Editing a nanobody against a cyanobacterial response regulator

The target is a Cyanophyceae response regulator with CheY-like receiver, AAA-type ATPase, and DNA-binding domains.

Target sequence, possibly a single domain of the protein: MPLILIVDDAQFTRRVICKSLQKQGYITREASNGREAIGLLDEEVPDCILLDLLMPEFDGWDVLTFLKENNYQIPVIVITADIQETSRQHCFELGAKAVINKPPKPDELNNALKKILGCTEENAR

Starting nanobody (VHH), numbered sequentially along the chain: EVQLVESGGGLVQAGGSLRLSCVASGIIDLNGLQAWYRQPPGNERDWVATITKDFTVYADSVKGRFTVSRDNAKNTLYLQMNSLEPEDTATYYCWDHKANIWGQGTLVTVSS

All structures and changes in binding described here are computed predictions rather than measurements.

1. The first candidate changes Val57 to Asn in the binder's CDR2. In the starting design, which is the current lead, the valine rests against the target's Thr65, Lys68 and Glu69. I'd call this edit a heavy loser for predicted binding. The candidate cannot be placed on the target with confidence, so there are no new contacts to inspect. A plausible reading is that a polar amide, which is costly to take out of water, is a poor substitute for valine's compact hydrocarbon. Val57 stays.

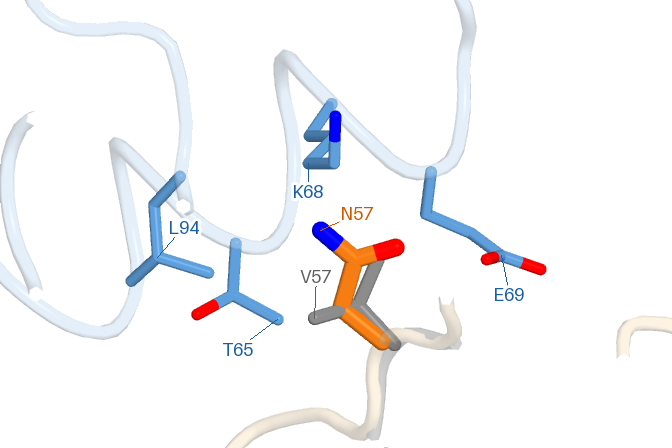
Val57 to Asn, laid onto the earlier design's pose, with the old side chain in gray, the new one in orange, and target residues Thr65, Lys68, Glu69 and Leu94 in blue. Dashes in these pictures mark polar contacts in a single prediction; some don't hold up in repeat predictions, and the text doesn't count them.

2. In CDR3, His97 to Leu replaces a ring that lies against the target's Trp61 and hydrogen bonds to its Asp82 and Ser87. The result: predicted binding improves over the current lead. Leucine keeps the contact with Trp61 and gives up the hydrogen bonds. Those bonds may barely repay the cost of stripping water from histidine, whereas a nonpolar side chain suits the tryptophan ring. Leu97 is carried forward.

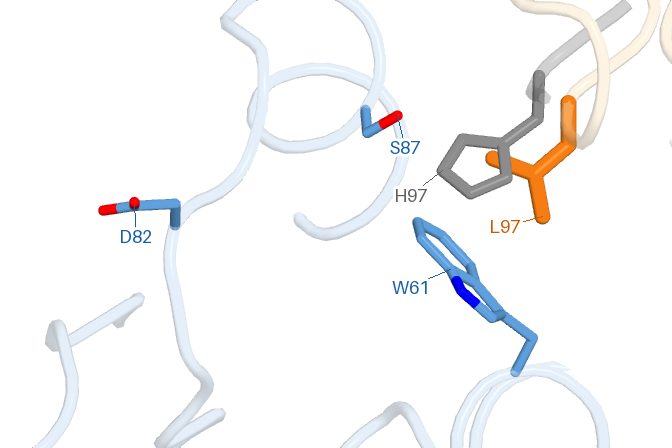
His97 to Leu, with the target's Trp61, Asp82 and Ser87.

3. Ala35 to Tyr puts a large ring in CDR1, where the alanine only grazes the target's His90. Carrying this edit, the binder is predicted to be severely impaired relative to the current lead. No reliable bound arrangement emerges. A light contact need not mean there is room to fill, and tyrosine probably crowds either the target or the binder's own neighboring side chains. The alanine is kept.

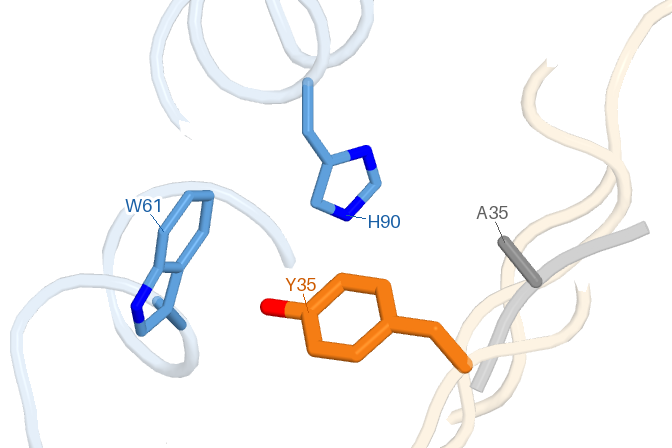
Ala35 to Tyr, shown with Trp61 and His90 of the target.

4. Also in CDR1, Leu33 to Tyr alters a side chain that nestles against the target's Trp61 and His90. What this edit does to modelled binding is weaken it greatly compared with the current lead. The complex is too uncertain to yield contacts. Aromatic neighbors can favor another ring, but here a rigid tyrosine may not fit the space that leucine occupies. The edit is dropped.

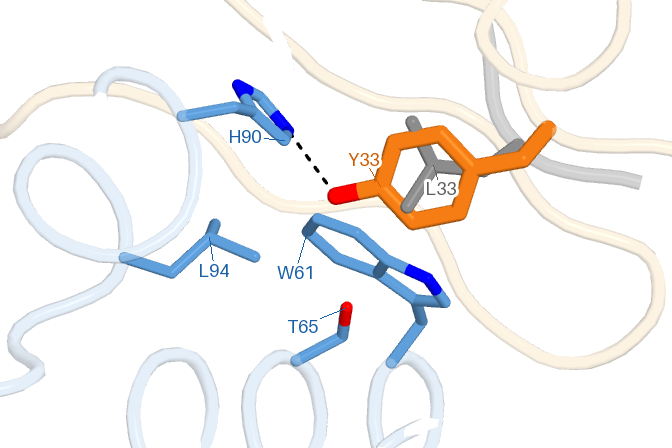
Leu33 to Tyr, with target residues Trp61, Thr65, His90 and Leu94.

5. Thr56 to Gly removes a CDR2 side chain at a position that just brushes the target's Glu69. It would seem that this leaves predicted affinity about where it is in the current lead. Glycine makes similarly faint contact with Glu69, which suggests that the threonine side chain contributes little to the interface. The current lead keeps Thr56.

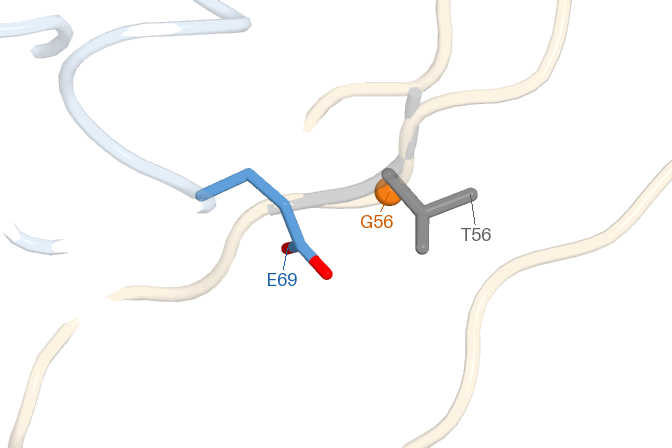
Thr56 to Gly, beside the target's Glu69.

6. Leu33 to Ser puts a small polar group in place of the leucine that meets the target's Trp61 and His90. Against the current lead, I'd call it a loser for computed binding. Serine hardly reaches Trp61 and loses His90. Elsewhere, the binder's Thr52 gains contact with the target's Asp62, and the binder's Leu97 with His90, but these apparently cannot make up for the missing nonpolar bulk. Leu33 remains.

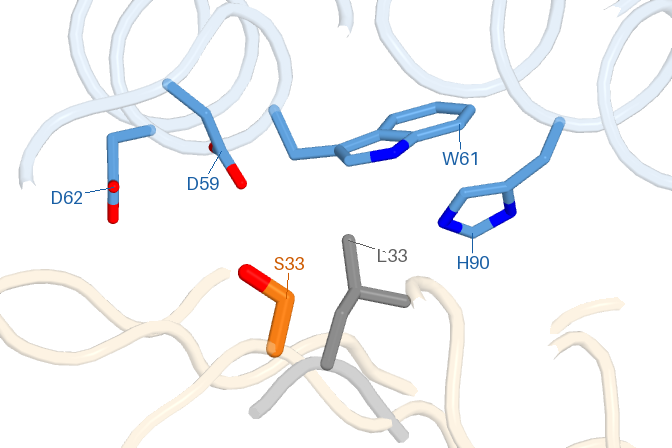
Leu33 to Ser, with the target's Asp59, Trp61, Asp62 and His90.

7. Leu33 to Phe offers the same target residues, Trp61 and His90, a purely nonpolar ring in place of leucine. The result: predicted binding deteriorates sharply versus the current lead. No trustworthy placement of the binder is found. Since phenylalanine and tyrosine both fare badly, the likely trouble is the ring's size or flat shape rather than tyrosine's hydroxyl. The candidate is set aside.

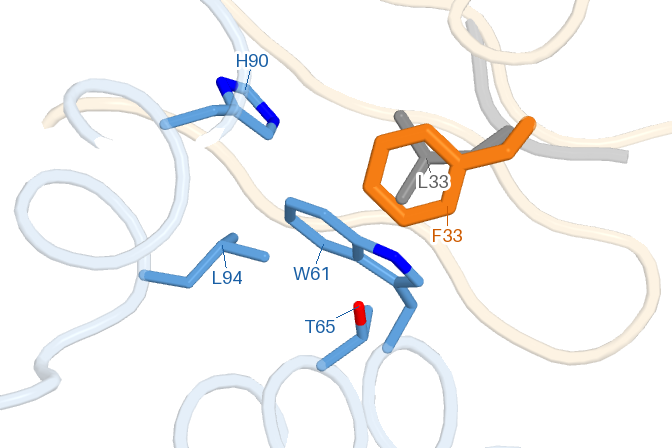
Leu33 to Phe, shown with Trp61, Thr65, His90 and Leu94 of the target.

8. Phe55 to Gly removes a CDR2 ring that, in the current lead, lies across the target's Phe58, Thr65, Phe66 and Glu69. Carrying this edit, the binder is expected to bind far more weakly than that lead. Its position on the target becomes uncertain. Glycine has no side chain to cover this partly aromatic patch, and its flexibility may also loosen the loop. The edit is not kept.

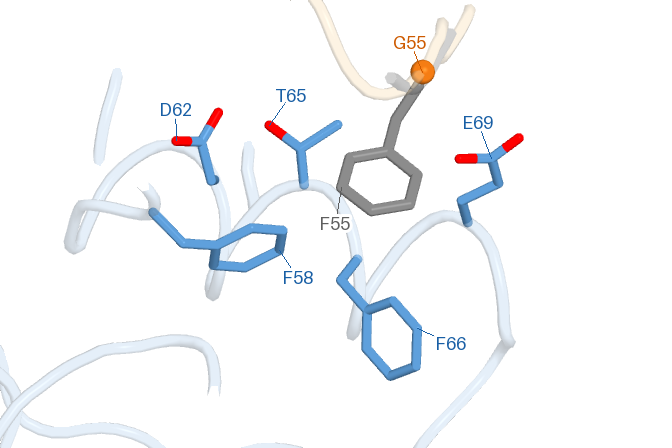
Phe55 to Gly, with target residues Phe58, Asp62, Thr65, Phe66 and Glu69.

9. Trp95 to Leu shrinks a CDR3 side chain that spans Thr86, Ser87 and His90 on a target helix. What the edit does to predicted binding is weaken it relative to the current lead. Leucine retains only Thr86. The binder's Leu97 picks up His90, and its Lys98 forms a salt bridge with the target's Asp59, yet these gains seem to be worth less than the broad face of the tryptophan. Trp95 stays.

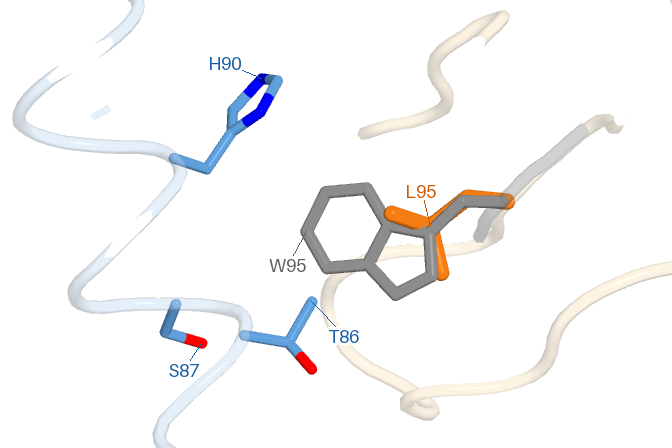
Trp95 to Leu, with the target's Thr86, Ser87 and His90.

10. Val57 to Lys brings a long, positively charged side chain to the spot where valine touches the target's Thr65, Lys68 and Glu69. It would seem that this leaves computed affinity far lower than the current lead's. There is no dependable model of the complex. Lysine could in principle pair with Glu69, but it would also be near the like charge of Lys68. Taken with the asparagine result, this suggests that the site prefers something compact and nonpolar, and valine is retained.

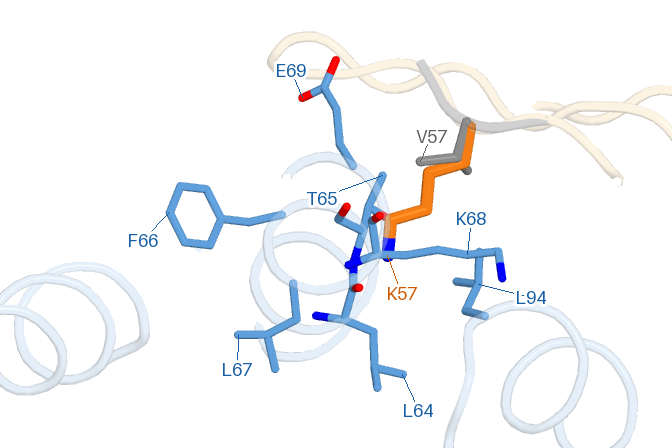
Val57 to Lys, laid onto the earlier design's pose, with target residues including Thr65, Lys68, Glu69 and Leu94.

11. Phe55 to Met exchanges the ring lying on the target's Phe58, Thr65, Phe66 and Glu69 for a flexible, sulfur-containing chain. I'd call this edit a winner over the current lead for predicted binding. Methionine keeps all those partners and also reaches the target's Asp62. It supplies the nonpolar surface that glycine lacks, and it may follow the contours of the patch better than a rigid ring does. Met55 joins Leu97 in the current lead.

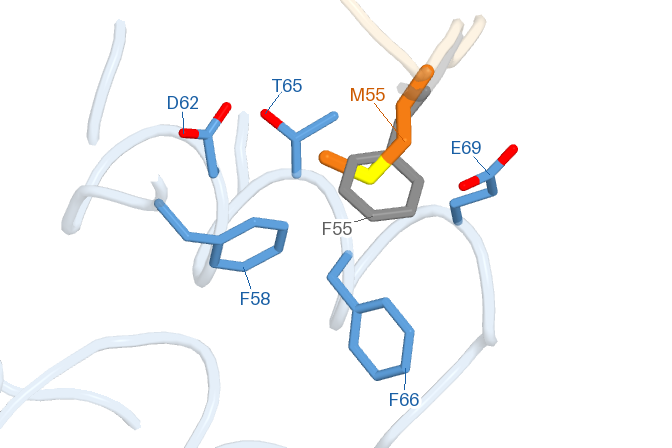
Phe55 to Met, shown with Phe58, Asp62, Thr65, Phe66 and Glu69 of the target.

12. Met55 to His places a polar ring where methionine contacts the target's Phe58, Asp62, Thr65, Phe66 and Glu69. The result: modelled binding falls far below that of the current lead. The candidate has no well-defined bound position. Phenylalanine is tolerated here, so a ring as such is unlikely to be the problem. More probably, histidine is too polar for the target's phenylalanines. Met55 is kept.

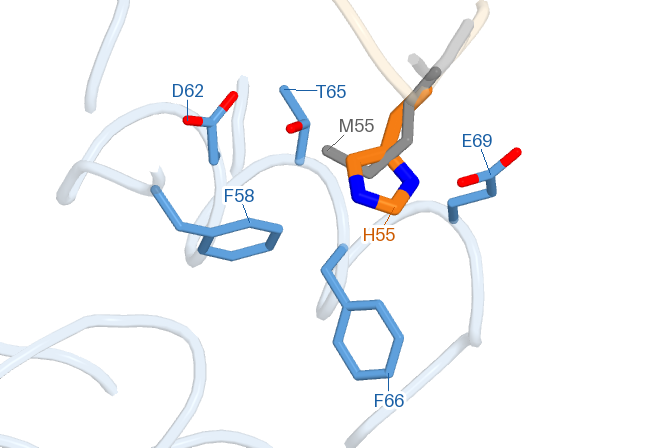
Met55 to His, with the target's Phe58, Asp62, Thr65, Phe66 and Glu69.

13. Leu97 to His restores the starting residue, now alongside Met55, at a position where leucine leans on the target's Trp61 and Ser87. Carrying this edit, the binder is greatly impaired in predicted binding relative to the current lead. Histidine sits against Trp61 and hydrogen bonds to both it and Ser87. Meanwhile, the binder's Leu33 gains contact with the target's His90, and the binder's Met55 loses the target's Glu69. As in candidate 2, hydrogen bonds here appear less valuable than a nonpolar fit, and Leu97 stays.

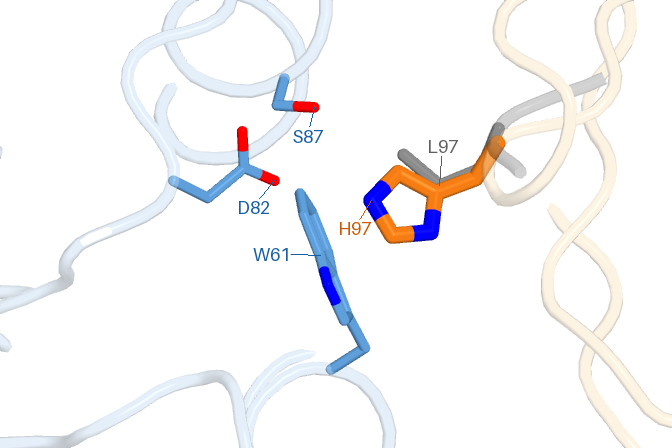
Leu97 to His, with target residues Trp61, Asp82 and Ser87.

14. Asn100 to Gly removes a CDR3 amide that rests on and hydrogen bonds to Gln84, in a loop of the target. What this does to expected binding is weaken it compared with the current lead. Glycine only skims the target's Gln84 and Thr86. In contrast to position 97, this site seems to benefit from its polar contact, although extra backbone flexibility could also contribute to the loss. Asn100 remains.

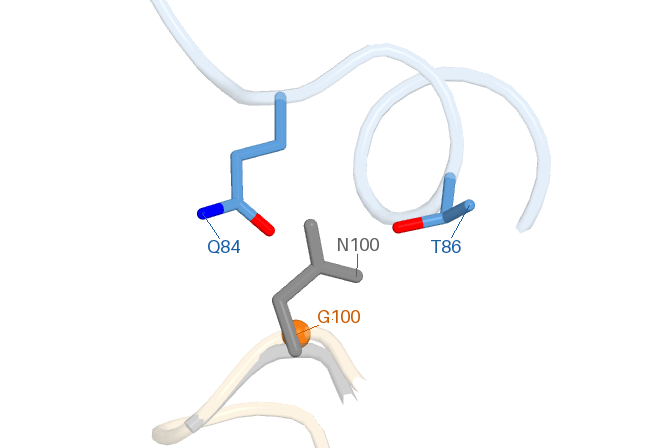
Asn100 to Gly, beside the target's Gln84 and Thr86.

15. Leu33 to Asn substitutes a polar side chain of similar size for the leucine, which in the current lead lies against the target's Trp61. It would seem that the edit leaves predicted affinity much lower. Asparagine makes only glancing contact with the target's Asp59, Trp61 and Asp62. The binder's Leu97 gains the target's His90, while the binder's Thr50 loses the target's Leu94. Considered with serine and the aromatic rings, this suggests that position 33 needs both leucine's moderate size and its nonpolar character. Leucine is retained.

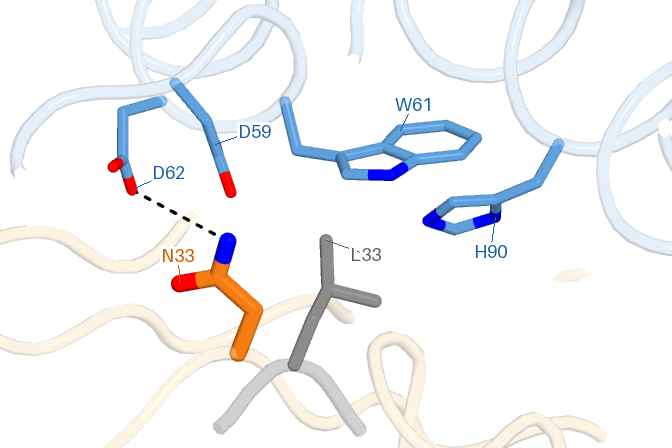
Leu33 to Asn, shown with Asp59, Trp61, Asp62 and His90 of the target.

16. Trp95 to Tyr puts a smaller aromatic group where tryptophan covers the target's Thr86, Ser87 and His90. I'd call it a loser by a wide margin for predicted binding, compared with the current lead. No convincing complex is obtained, so contacts cannot explain why tyrosine costs more than leucine does here. Being aromatic is apparently not enough, and the particular shape of tryptophan's fused rings may matter. The edit is dropped.

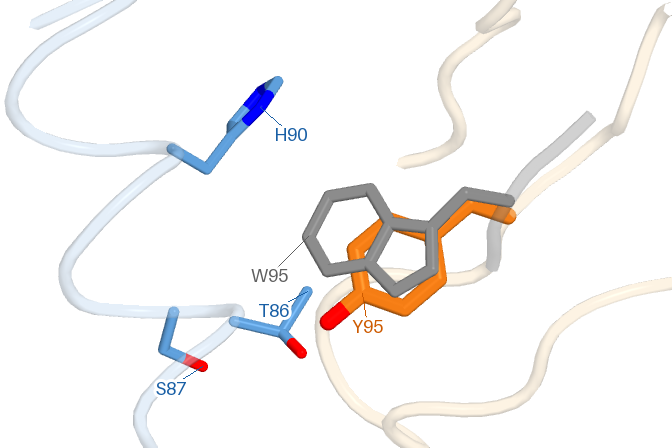
Trp95 to Tyr, with target residues Thr86, Ser87 and His90.

17. Thr52 to Val swaps a hydroxyl for a methyl group on a CDR2 residue that touches the target's Thr65. The result: predicted binding improves greatly over the current lead. Valine still touches Thr65, and the contact changes lie elsewhere. The binder's Lys53 now hydrogen bonds to the backbone of the target's Glu57 and rests against its Asp62. The target's His90 regains packing with the binder's Leu33 and loses it with the binder's Thr50. Valine's own contacts do not explain the gain, but removing the hydroxyl may let CDR2 settle more favorably. Val52 is carried forward.

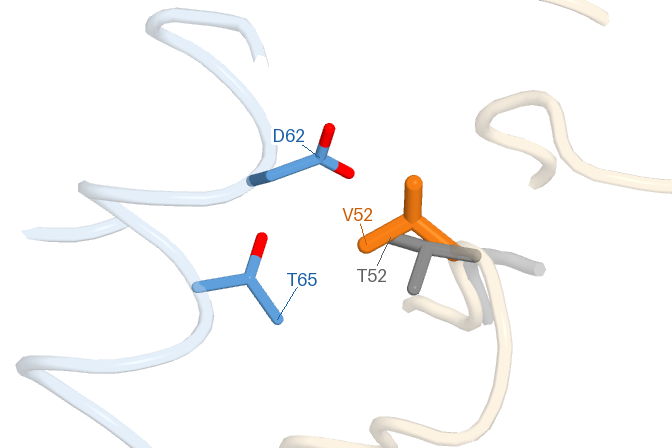
Thr52 to Val, with the target's Asp62 and Thr65.

The best design overall combines His97 to Leu, Phe55 to Met and Thr52 to Val. It is predicted to bind far better than the starting nanobody, and its interface is modelled with confidence.

Final sequence: EVQLVESGGGLVQAGGSLRLSCVASGIIDLNGLQAWYRQPPGNERDWVATIVKDMTVYADSVKGRFTVSRDNAKNTLYLQMNSLEPEDTATYYCWDLKANIWGQGTLVTVSS

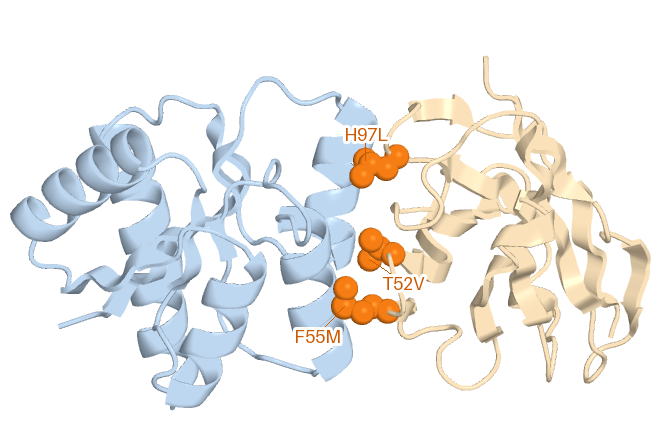
The whole final complex, with the target in pale blue, the binder in pale orange, and the side chains that differ from the start (Val52, Met55 and Leu97) as orange spheres.

Against this target, the predictions favor nonpolar side chains of well-matched size. In the binder's CDR2, that means valines at 52 and 57 beside the target's Thr65, and a flexible methionine at 55 over the target's Phe58 and Phe66. Around the target's Trp61 and His90, they favor leucines at binder positions 33 and 97, a broad tryptophan at 95, and a small alanine rather than tyrosine at 35.

Polar contacts complete the modelled interface. The binder's Asn100 hydrogen bonds to the target's Gln84 and is preferred to glycine. The binder's Tyr37 and Thr50 hydrogen bond to the target's His90, and the binder's Lys53 forms a salt bridge with the target's Asp62, though no candidate edits these positions. The binder's Thr56 bonds to the target's Glu69 through backbone, and its side chain appears dispensable.

The predictions argue against aromatic rings or small polar residues at binder position 33, glycine or histidine at 55, polar or positively charged replacements at 57, smaller side chains at 95, and histidine at 97. Where a nonpolar side chain already fits the target closely, they favor keeping that fit over trading it for a possible hydrogen bond or charge pair.